The target is phosphoribosylformylglycinamidine synthase subunit PurS.

Target sequence: MSTIVVEVMPKAELLDPQGKAVAGALSRIGKGQFSGVRVGKRFELTVDGPIDDATRAAVREIADEILSNSVIEDVVGIHYPDEAGA

Starting nanobody, numbered sequentially along the chain: QVQLVESGGGLVQPGGSLRLSCAASGFSVEIDAMTWVRQAPGKGPEWIATIFLSGRTLYDDSTKGRFTISRDNAKNTLYLQMTSLKPEDTALYYCAKYDGGYIVRNGGGYQYRGPGTQVTVSS

Predicted structure:
Amino acid sequence: MSTIVVEVMPKAELLDPQGKAVAGALSRIGKGQFSGVRVGKRFELTVDGPIDDATRAAVREIADEILSNSVIEDVVGIHYPDEAGA
Amino acid sequence: QVQLVESGGGLVQPGGSLRLSCAASGFSVEIDAMTWVRQAPGKGPEWIATIFLSGRTLYDDSTKGRFTISRDNAKNTLYLQMTSLKPEDTALYYCAKYDGGYIVRNGGGYQYRGPGTQVTVSS
């Protein structure tokens, strides 16, 4: 079995309400040296067997269609950690 | 292994144009956000533009409208088309692959970057 990693972040130009809430909480407990917080999503997909070109194409498709909301988020990376040179 | 090699730099007069290329190997340019950065002598790195997996682009305000980031997935190559060049655009330009850090706008380290190509804008 192999793992595929998909990373998704809020669009850099948009407000990230979750990140803003975390930054506020940090400030309230005296940890306000952090000027901002951005919160994203990491998906770990499990695949039975070797990863072929069809699987790689499917991952790109589901990253855009299922794993991210393209209105407010960007897919920032797809990684294959079980491959040589990962 | 991941490797990035920039080319297309050179000496150009103000108002001129250049197209920079970044040839990638060891990964596909379409599976990671790809970024152009520049660094002038004695200054910190300056983020210019990022192209995301979807093809969406994001630009720094200072070069917006003059520079265009693009990629050719079949050639595994990233491009920066520069127009209306100014002396203040003189810098070493390099491309970078997303490396698990968020979009870096102000000189964060890029683990996977090329050695750069020099652009000099002078009359």

All structures and binding outcomes here are computed rather than measured in experiments.

## Candidate 1: L58F

Replacing Leu58 in the binder's CDR2 loop with phenylalanine is predicted to impair binding. The leucine only grazes Ala12 and Glu13 in a target loop, yet with phenylalanine the binder cannot be placed reliably on the target. The rigid ring may fit poorly, although such light contacts do not settle the cause. Leu58 stays.

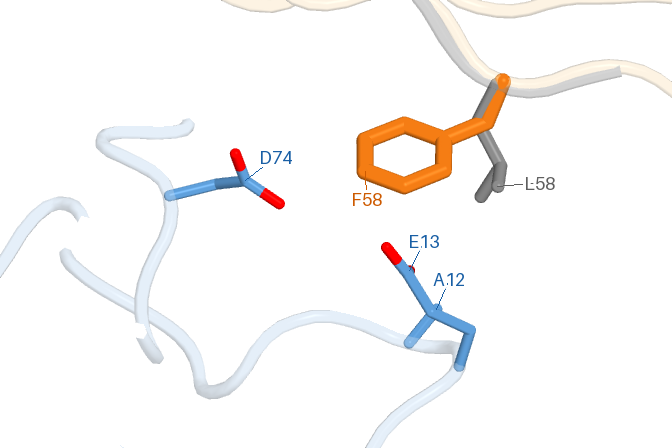
L58F overlaid on the earlier pose, with the old side chain in gray, the new one in orange, and target residues Ala12, Glu13 and Asp74 in blue. Throughout, dashed lines are the polar contacts of just the one model drawn; the discussion ignores those that don't recur across predictions.

## Candidate 2: Y98F

The CDR3 change Y98F is inferior to the starting design by the score. Tyr98 lies against the target's strand residues Glu7, Val76, Gly77 and His79. Phenylalanine keeps the ring and lacks only the hydroxyl, but the binding mode becomes uncertain. This suggests that a polar tip matters beside Glu7 and His79, and tyrosine is retained.

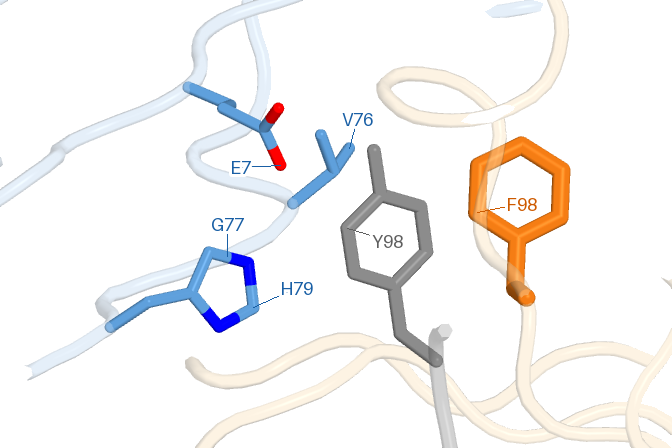
Y98F with target residues Glu7, Val76, Gly77 and His79.

## Candidate 3: F52M

With F52M in CDR2, the nanobody is predicted to bind more weakly. Phe52 rests on Asp74 and Val76 of a target strand, whereas the methionine variant finds no convincing placement. Methionine is also hydrophobic, so the flat, rigid shape of the ring is probably part of its contribution. The change is dropped.

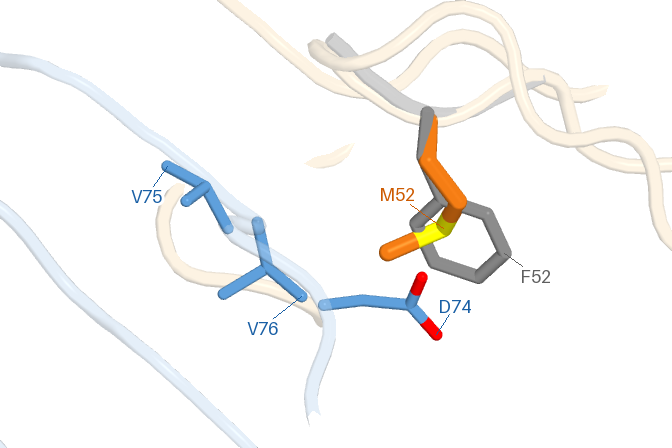
F52M superimposed on the earlier pose, beside target residues Asp74, Val75 and Val76.

## Candidate 4: Y98E

Y98E in CDR3 is predicted to diminish binding. Glutamate removes the ring that covers the target's Val76 and Gly77 and would bring a negative charge near its Glu7. Either effect could be responsible, but the modelled complex is too uncertain to separate them. The starting sequence remains the best design so far.

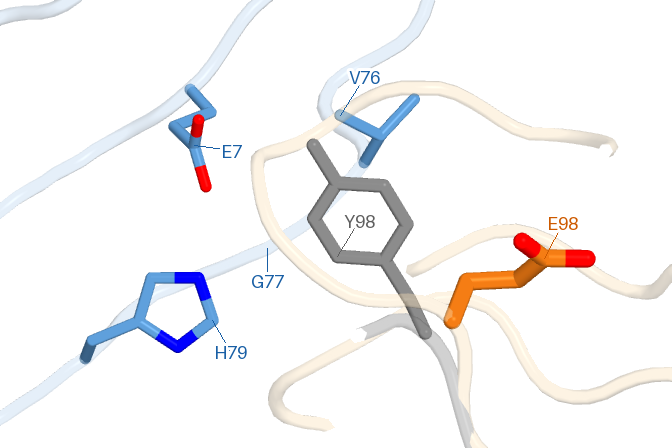
Y98E laid over the earlier pose, with target residues Glu7, Val76, Gly77 and His79.

## Candidate 5: I31D

In CDR1, I31D is predicted to boost binding greatly. Ile31 contributes a backbone hydrogen bond to the backbone of the target's Ile78. Aspartate preserves that bond, packs against Ile78 and forms a salt bridge with Arg60 on a target helix, which already pairs with the binder's Glu30.

Charge complementarity is a natural explanation. However, a substitution removes one side chain as well as adding another, and this comparison alone cannot say which matters more. Asp31 is carried forward.

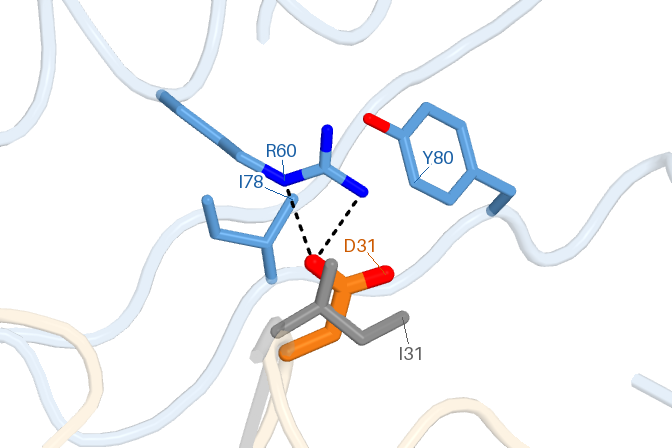
I31D with target residues Arg60, Ile78 and Tyr80.

## Candidate 6: D31L

At the same position, D31L is predicted to be neutral relative to the best design so far. Leucine keeps the backbone bond to the target's Ile78 but gives up the packing there and the salt bridge to Arg60. The binder's Glu30 also stops packing against that arginine.

Since leucine does about as well without a charge, the salt bridge alone cannot explain the advantage over isoleucine. Perhaps isoleucine, which branches at its beta carbon, suits this stretch of backbone less well than the two gamma-branched residues. Asp31 stays.

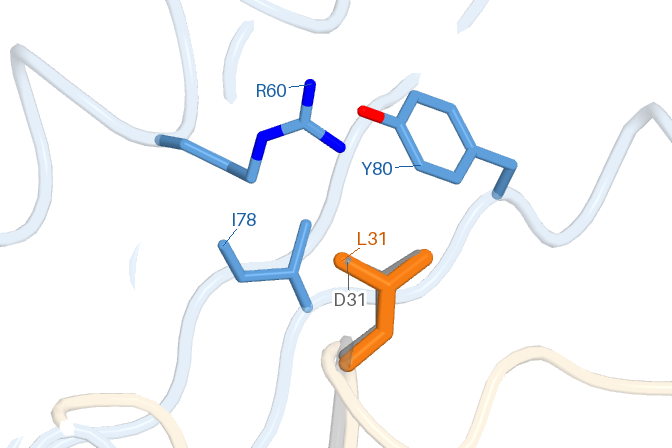
D31L beside the target's Arg60, Ile78 and Tyr80.

## Candidate 7: K97R

The CDR3 change K97R is about equal by the score. Lysine and arginine each make only glancing contact with the target's His79. Exchanging one long, positive side chain for another at the margin of the interface appears to alter little, and Lys97 is kept.

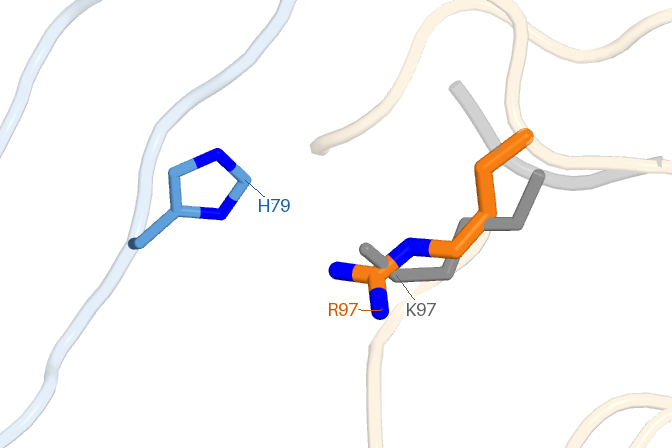
K97R near target residue His79.

## Candidate 8: F52R

F52R in CDR2 is predicted to be strongly deleterious. The phenylalanine ring that covers the target's Asp74 and Val76 is gone, and no dependable complex emerges. Arginine might seem a good partner for Asp74, but any attraction apparently fails to make up for the aromatic packing. Phe52 remains.

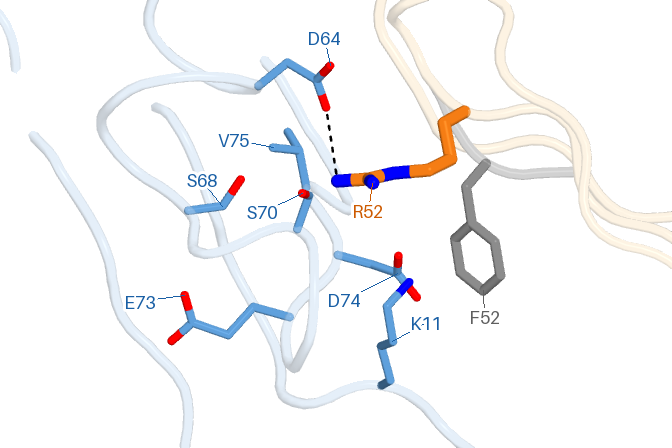
F52R with target residues including Lys11, Asp64, Glu73, Asp74 and Val75.

## Candidate 9: I103Y

Introducing I103Y into CDR3 is predicted to improve binding. Isoleucine packs only against the target's Val76. Tyrosine holds that contact, extends to Met9 and makes a hydrogen bond to Arg38, while the binder's Tyr98 gains packing against the target's Gly77. The longer side chain probably suits a site where a hydrophobic patch borders a polar group, since ring and hydroxyl each find a partner. Tyr103 joins Asp31 in the best design so far.

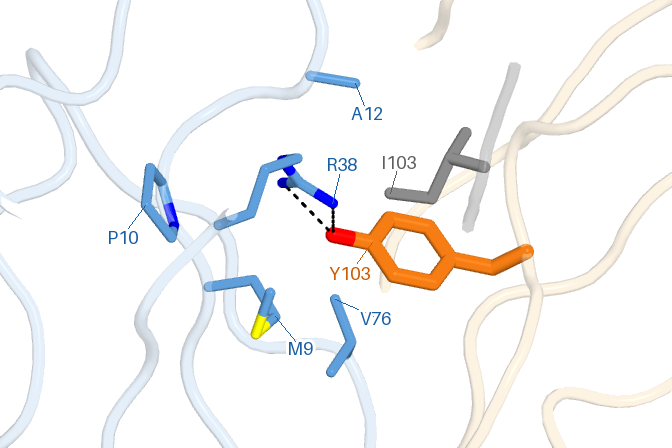
I103Y among target residues Met9, Pro10, Ala12, Arg38 and Val76.

## Candidate 10: R56Y

The candidate carrying R56Y in CDR2 is predicted to bind far more weakly. The binder's Arg56 forms salt bridges with the target's Glu13 and Asp74, and lies against Lys11 despite their like charges. Tyrosine cannot supply those bridges, and the binder's position becomes unclear. Pairing with the acids seems to outweigh repulsion from the lysine, and arginine is retained.

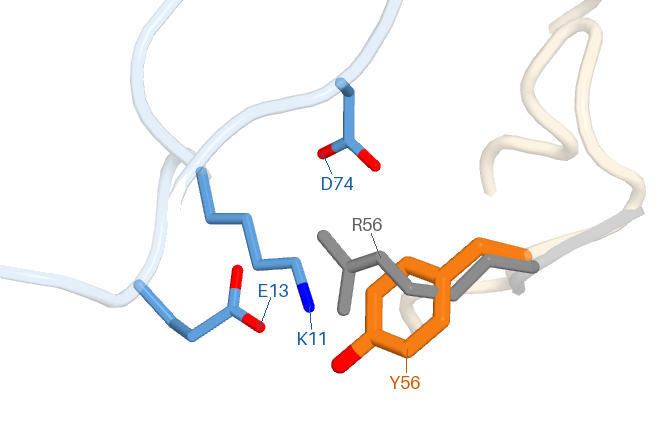
R56Y overlaid on the earlier pose, with target residues Lys11, Glu13 and Asp74.

## Candidate 11: F52G

By the score, F52G is far inferior to the best design so far. Glycine leaves no side chain to cover the target's Asp74 and Val76, and it may also loosen CDR2. As with methionine and arginine, no well-defined binding mode results, which points to a need for the ring itself. The change is discarded.

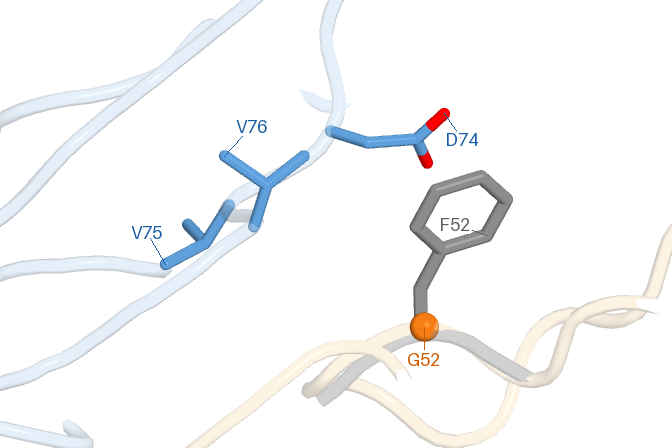
F52G placed on the earlier pose, with target residues Asp74, Val75 and Val76.

## Candidate 12: D31R

Reversing a CDR1 charge with D31R is predicted to impair binding severely. Arginine keeps the backbone bond to the target's Ile78 and even adds packing on Tyr80 and a salt bridge to Glu83. However, it sits close to the target's own Arg56 and Arg60.

Elsewhere, the binder's Glu30 no longer packs against Arg60, and its Tyr98 loses both a hydrogen bond to the target's Glu7 and contact with Gly77. Repulsion plausibly disturbs the wider interface by more than the new contacts can repay. Asp31 is kept.

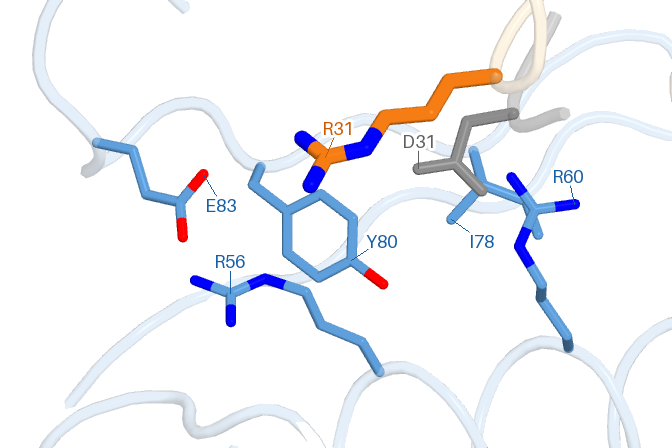
D31R with the target's Arg56, Arg60, Ile78, Tyr80 and Glu83.

## Candidate 13: S54H

S54H in CDR2 is predicted to be deleterious. Serine just brushes the target's Asp64, and histidine brushes Asp64 and Asp74 without engaging either firmly. Meanwhile, the hydrogen bond from the binder's Tyr103 to the target's Arg38 disappears. The larger residue may shift the binder slightly, though its own contacts offer no clear explanation. Ser54 stays.

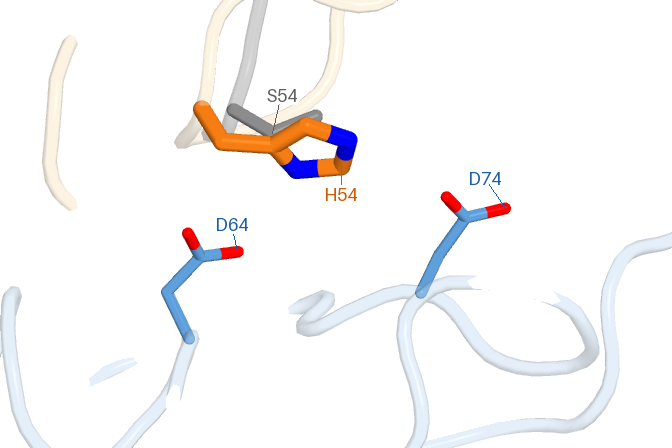
S54H near target residues Asp64 and Asp74.

## Candidate 14: R56W

The CDR2 change R56W is predicted to diminish binding sharply. Tryptophan offers a broad surface but no charge to pair with the target's Glu13 and Asp74, and the complex cannot be modelled with confidence. Together with the tyrosine result, this suggests that aromatic bulk is no substitute for the salt bridges. The binder keeps Arg56.

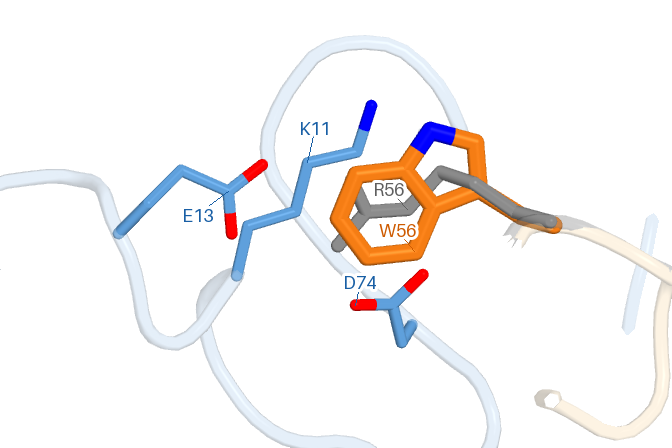
R56W superimposed on the earlier pose, beside target residues Lys11, Glu13 and Asp74.

## Candidate 15: V104Y

V104Y in CDR3 leaves predicted binding essentially unchanged. Both valine and tyrosine rest against Ala12 in a target loop. In contrast to neighbouring position 103, the added ring and hydroxyl find no further partner, which may be why the extra size brings nothing. Val104 is retained.

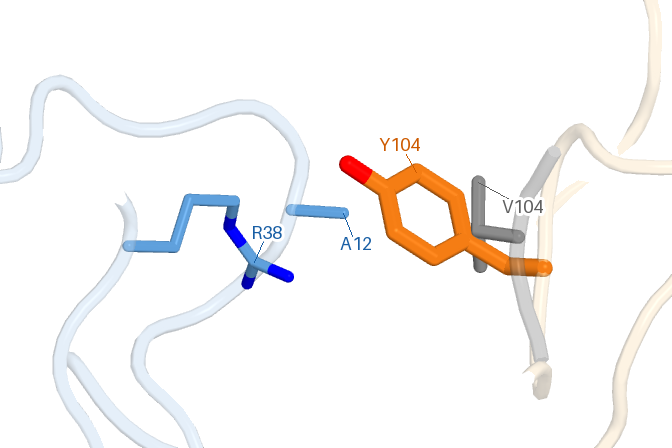
V104Y with target residues Ala12 and Arg38.

## Candidate 16: Y98L

With Y98L in CDR3, the design is predicted to bind more weakly. In the best design so far, Tyr98 hydrogen-bonds to the target's Glu7 and packs against it, Val76, Gly77 and His79. Leucine makes no lasting contact, and the binder's Tyr103 also loses its hold on the target's Met9, Arg38 and Val76. Tyr98 thus appears to help position other parts of CDR3, and it stays.

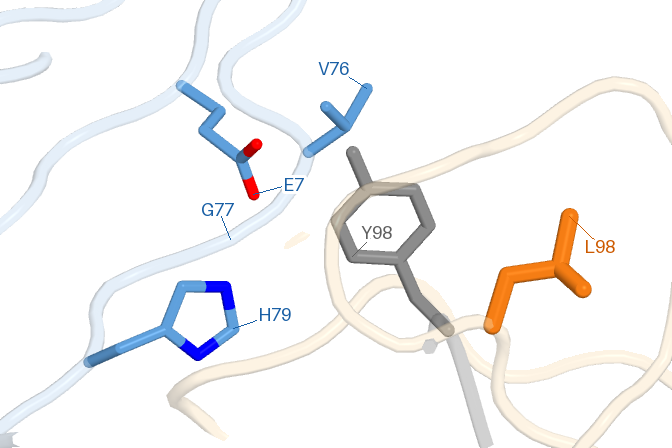
Y98L beside target residues Glu7, Val76, Gly77 and His79.

## Candidate 17: D32F

The CDR1 change D32F is predicted to be beneficial. Aspartate makes a hydrogen bond to the target's His79, which phenylalanine trades for packing against both Ile78 and His79. The binder's Arg105 also gains contact with the target's Glu13. Covering this part of the strand with a ring seems to be worth more than the polar bond it replaces, and Phe32 is adopted.

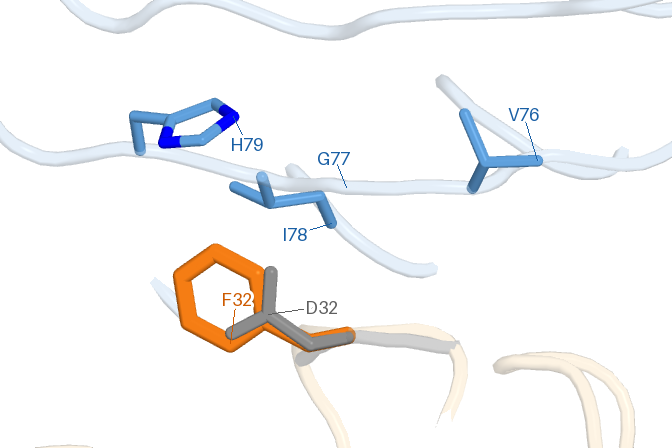
D32F with target residues Val76, Gly77, Ile78 and His79.

## The resulting design

The best design overall combines I31D, D32F and I103Y, and it is predicted to bind far more tightly than the starting nanobody.

Final sequence: QVQLVESGGGLVQPGGSLRLSCAASGFSVEDFAMTWVRQAPGKGPEWIATIFLSGRTLYDDSTKGRFTISRDNAKNTLYLQMTSLKPEDTALYYCAKYDGGYYVRNGGGYQYRGPGTQVTVSS

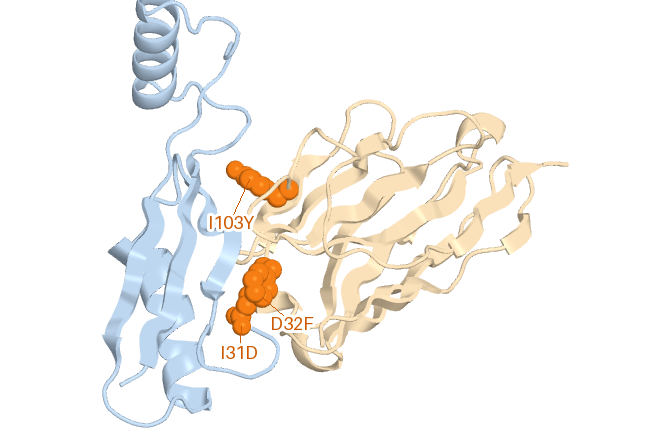
The whole final complex, with the target in pale blue, the binder in pale orange and the side chains that differ from the start as orange spheres.

## What the target wants from a binder

The predictions favor a binder that follows the target strand from Asp74 to His79. Binder positions 31 and 33 make backbone hydrogen bonds to it, while Phe32, Phe52, Leu53, Tyr98 and Tyr103 cover its surface. Among the residues compared, phenylalanine is preferred at 32 and 52. Tyrosine is preferred at 98 and 103, where it can also hydrogen-bond to the target's Glu7 and Arg38, respectively.

Around this core, the models favor arginine at binder position 56 to bridge the target's Glu13 and Asp74. The binder's Glu30 pairs with the target's Arg60, and position 31 accepts aspartate or leucine about equally.

The predictions argue against arginine or isoleucine at binder position 31, against giving up Phe52, Arg56 or Tyr98, and against the bulkier histidine at 54 or phenylalanine at 58. Larger side chains that reach no new partner, as at 97 and 104, bring no expected gain.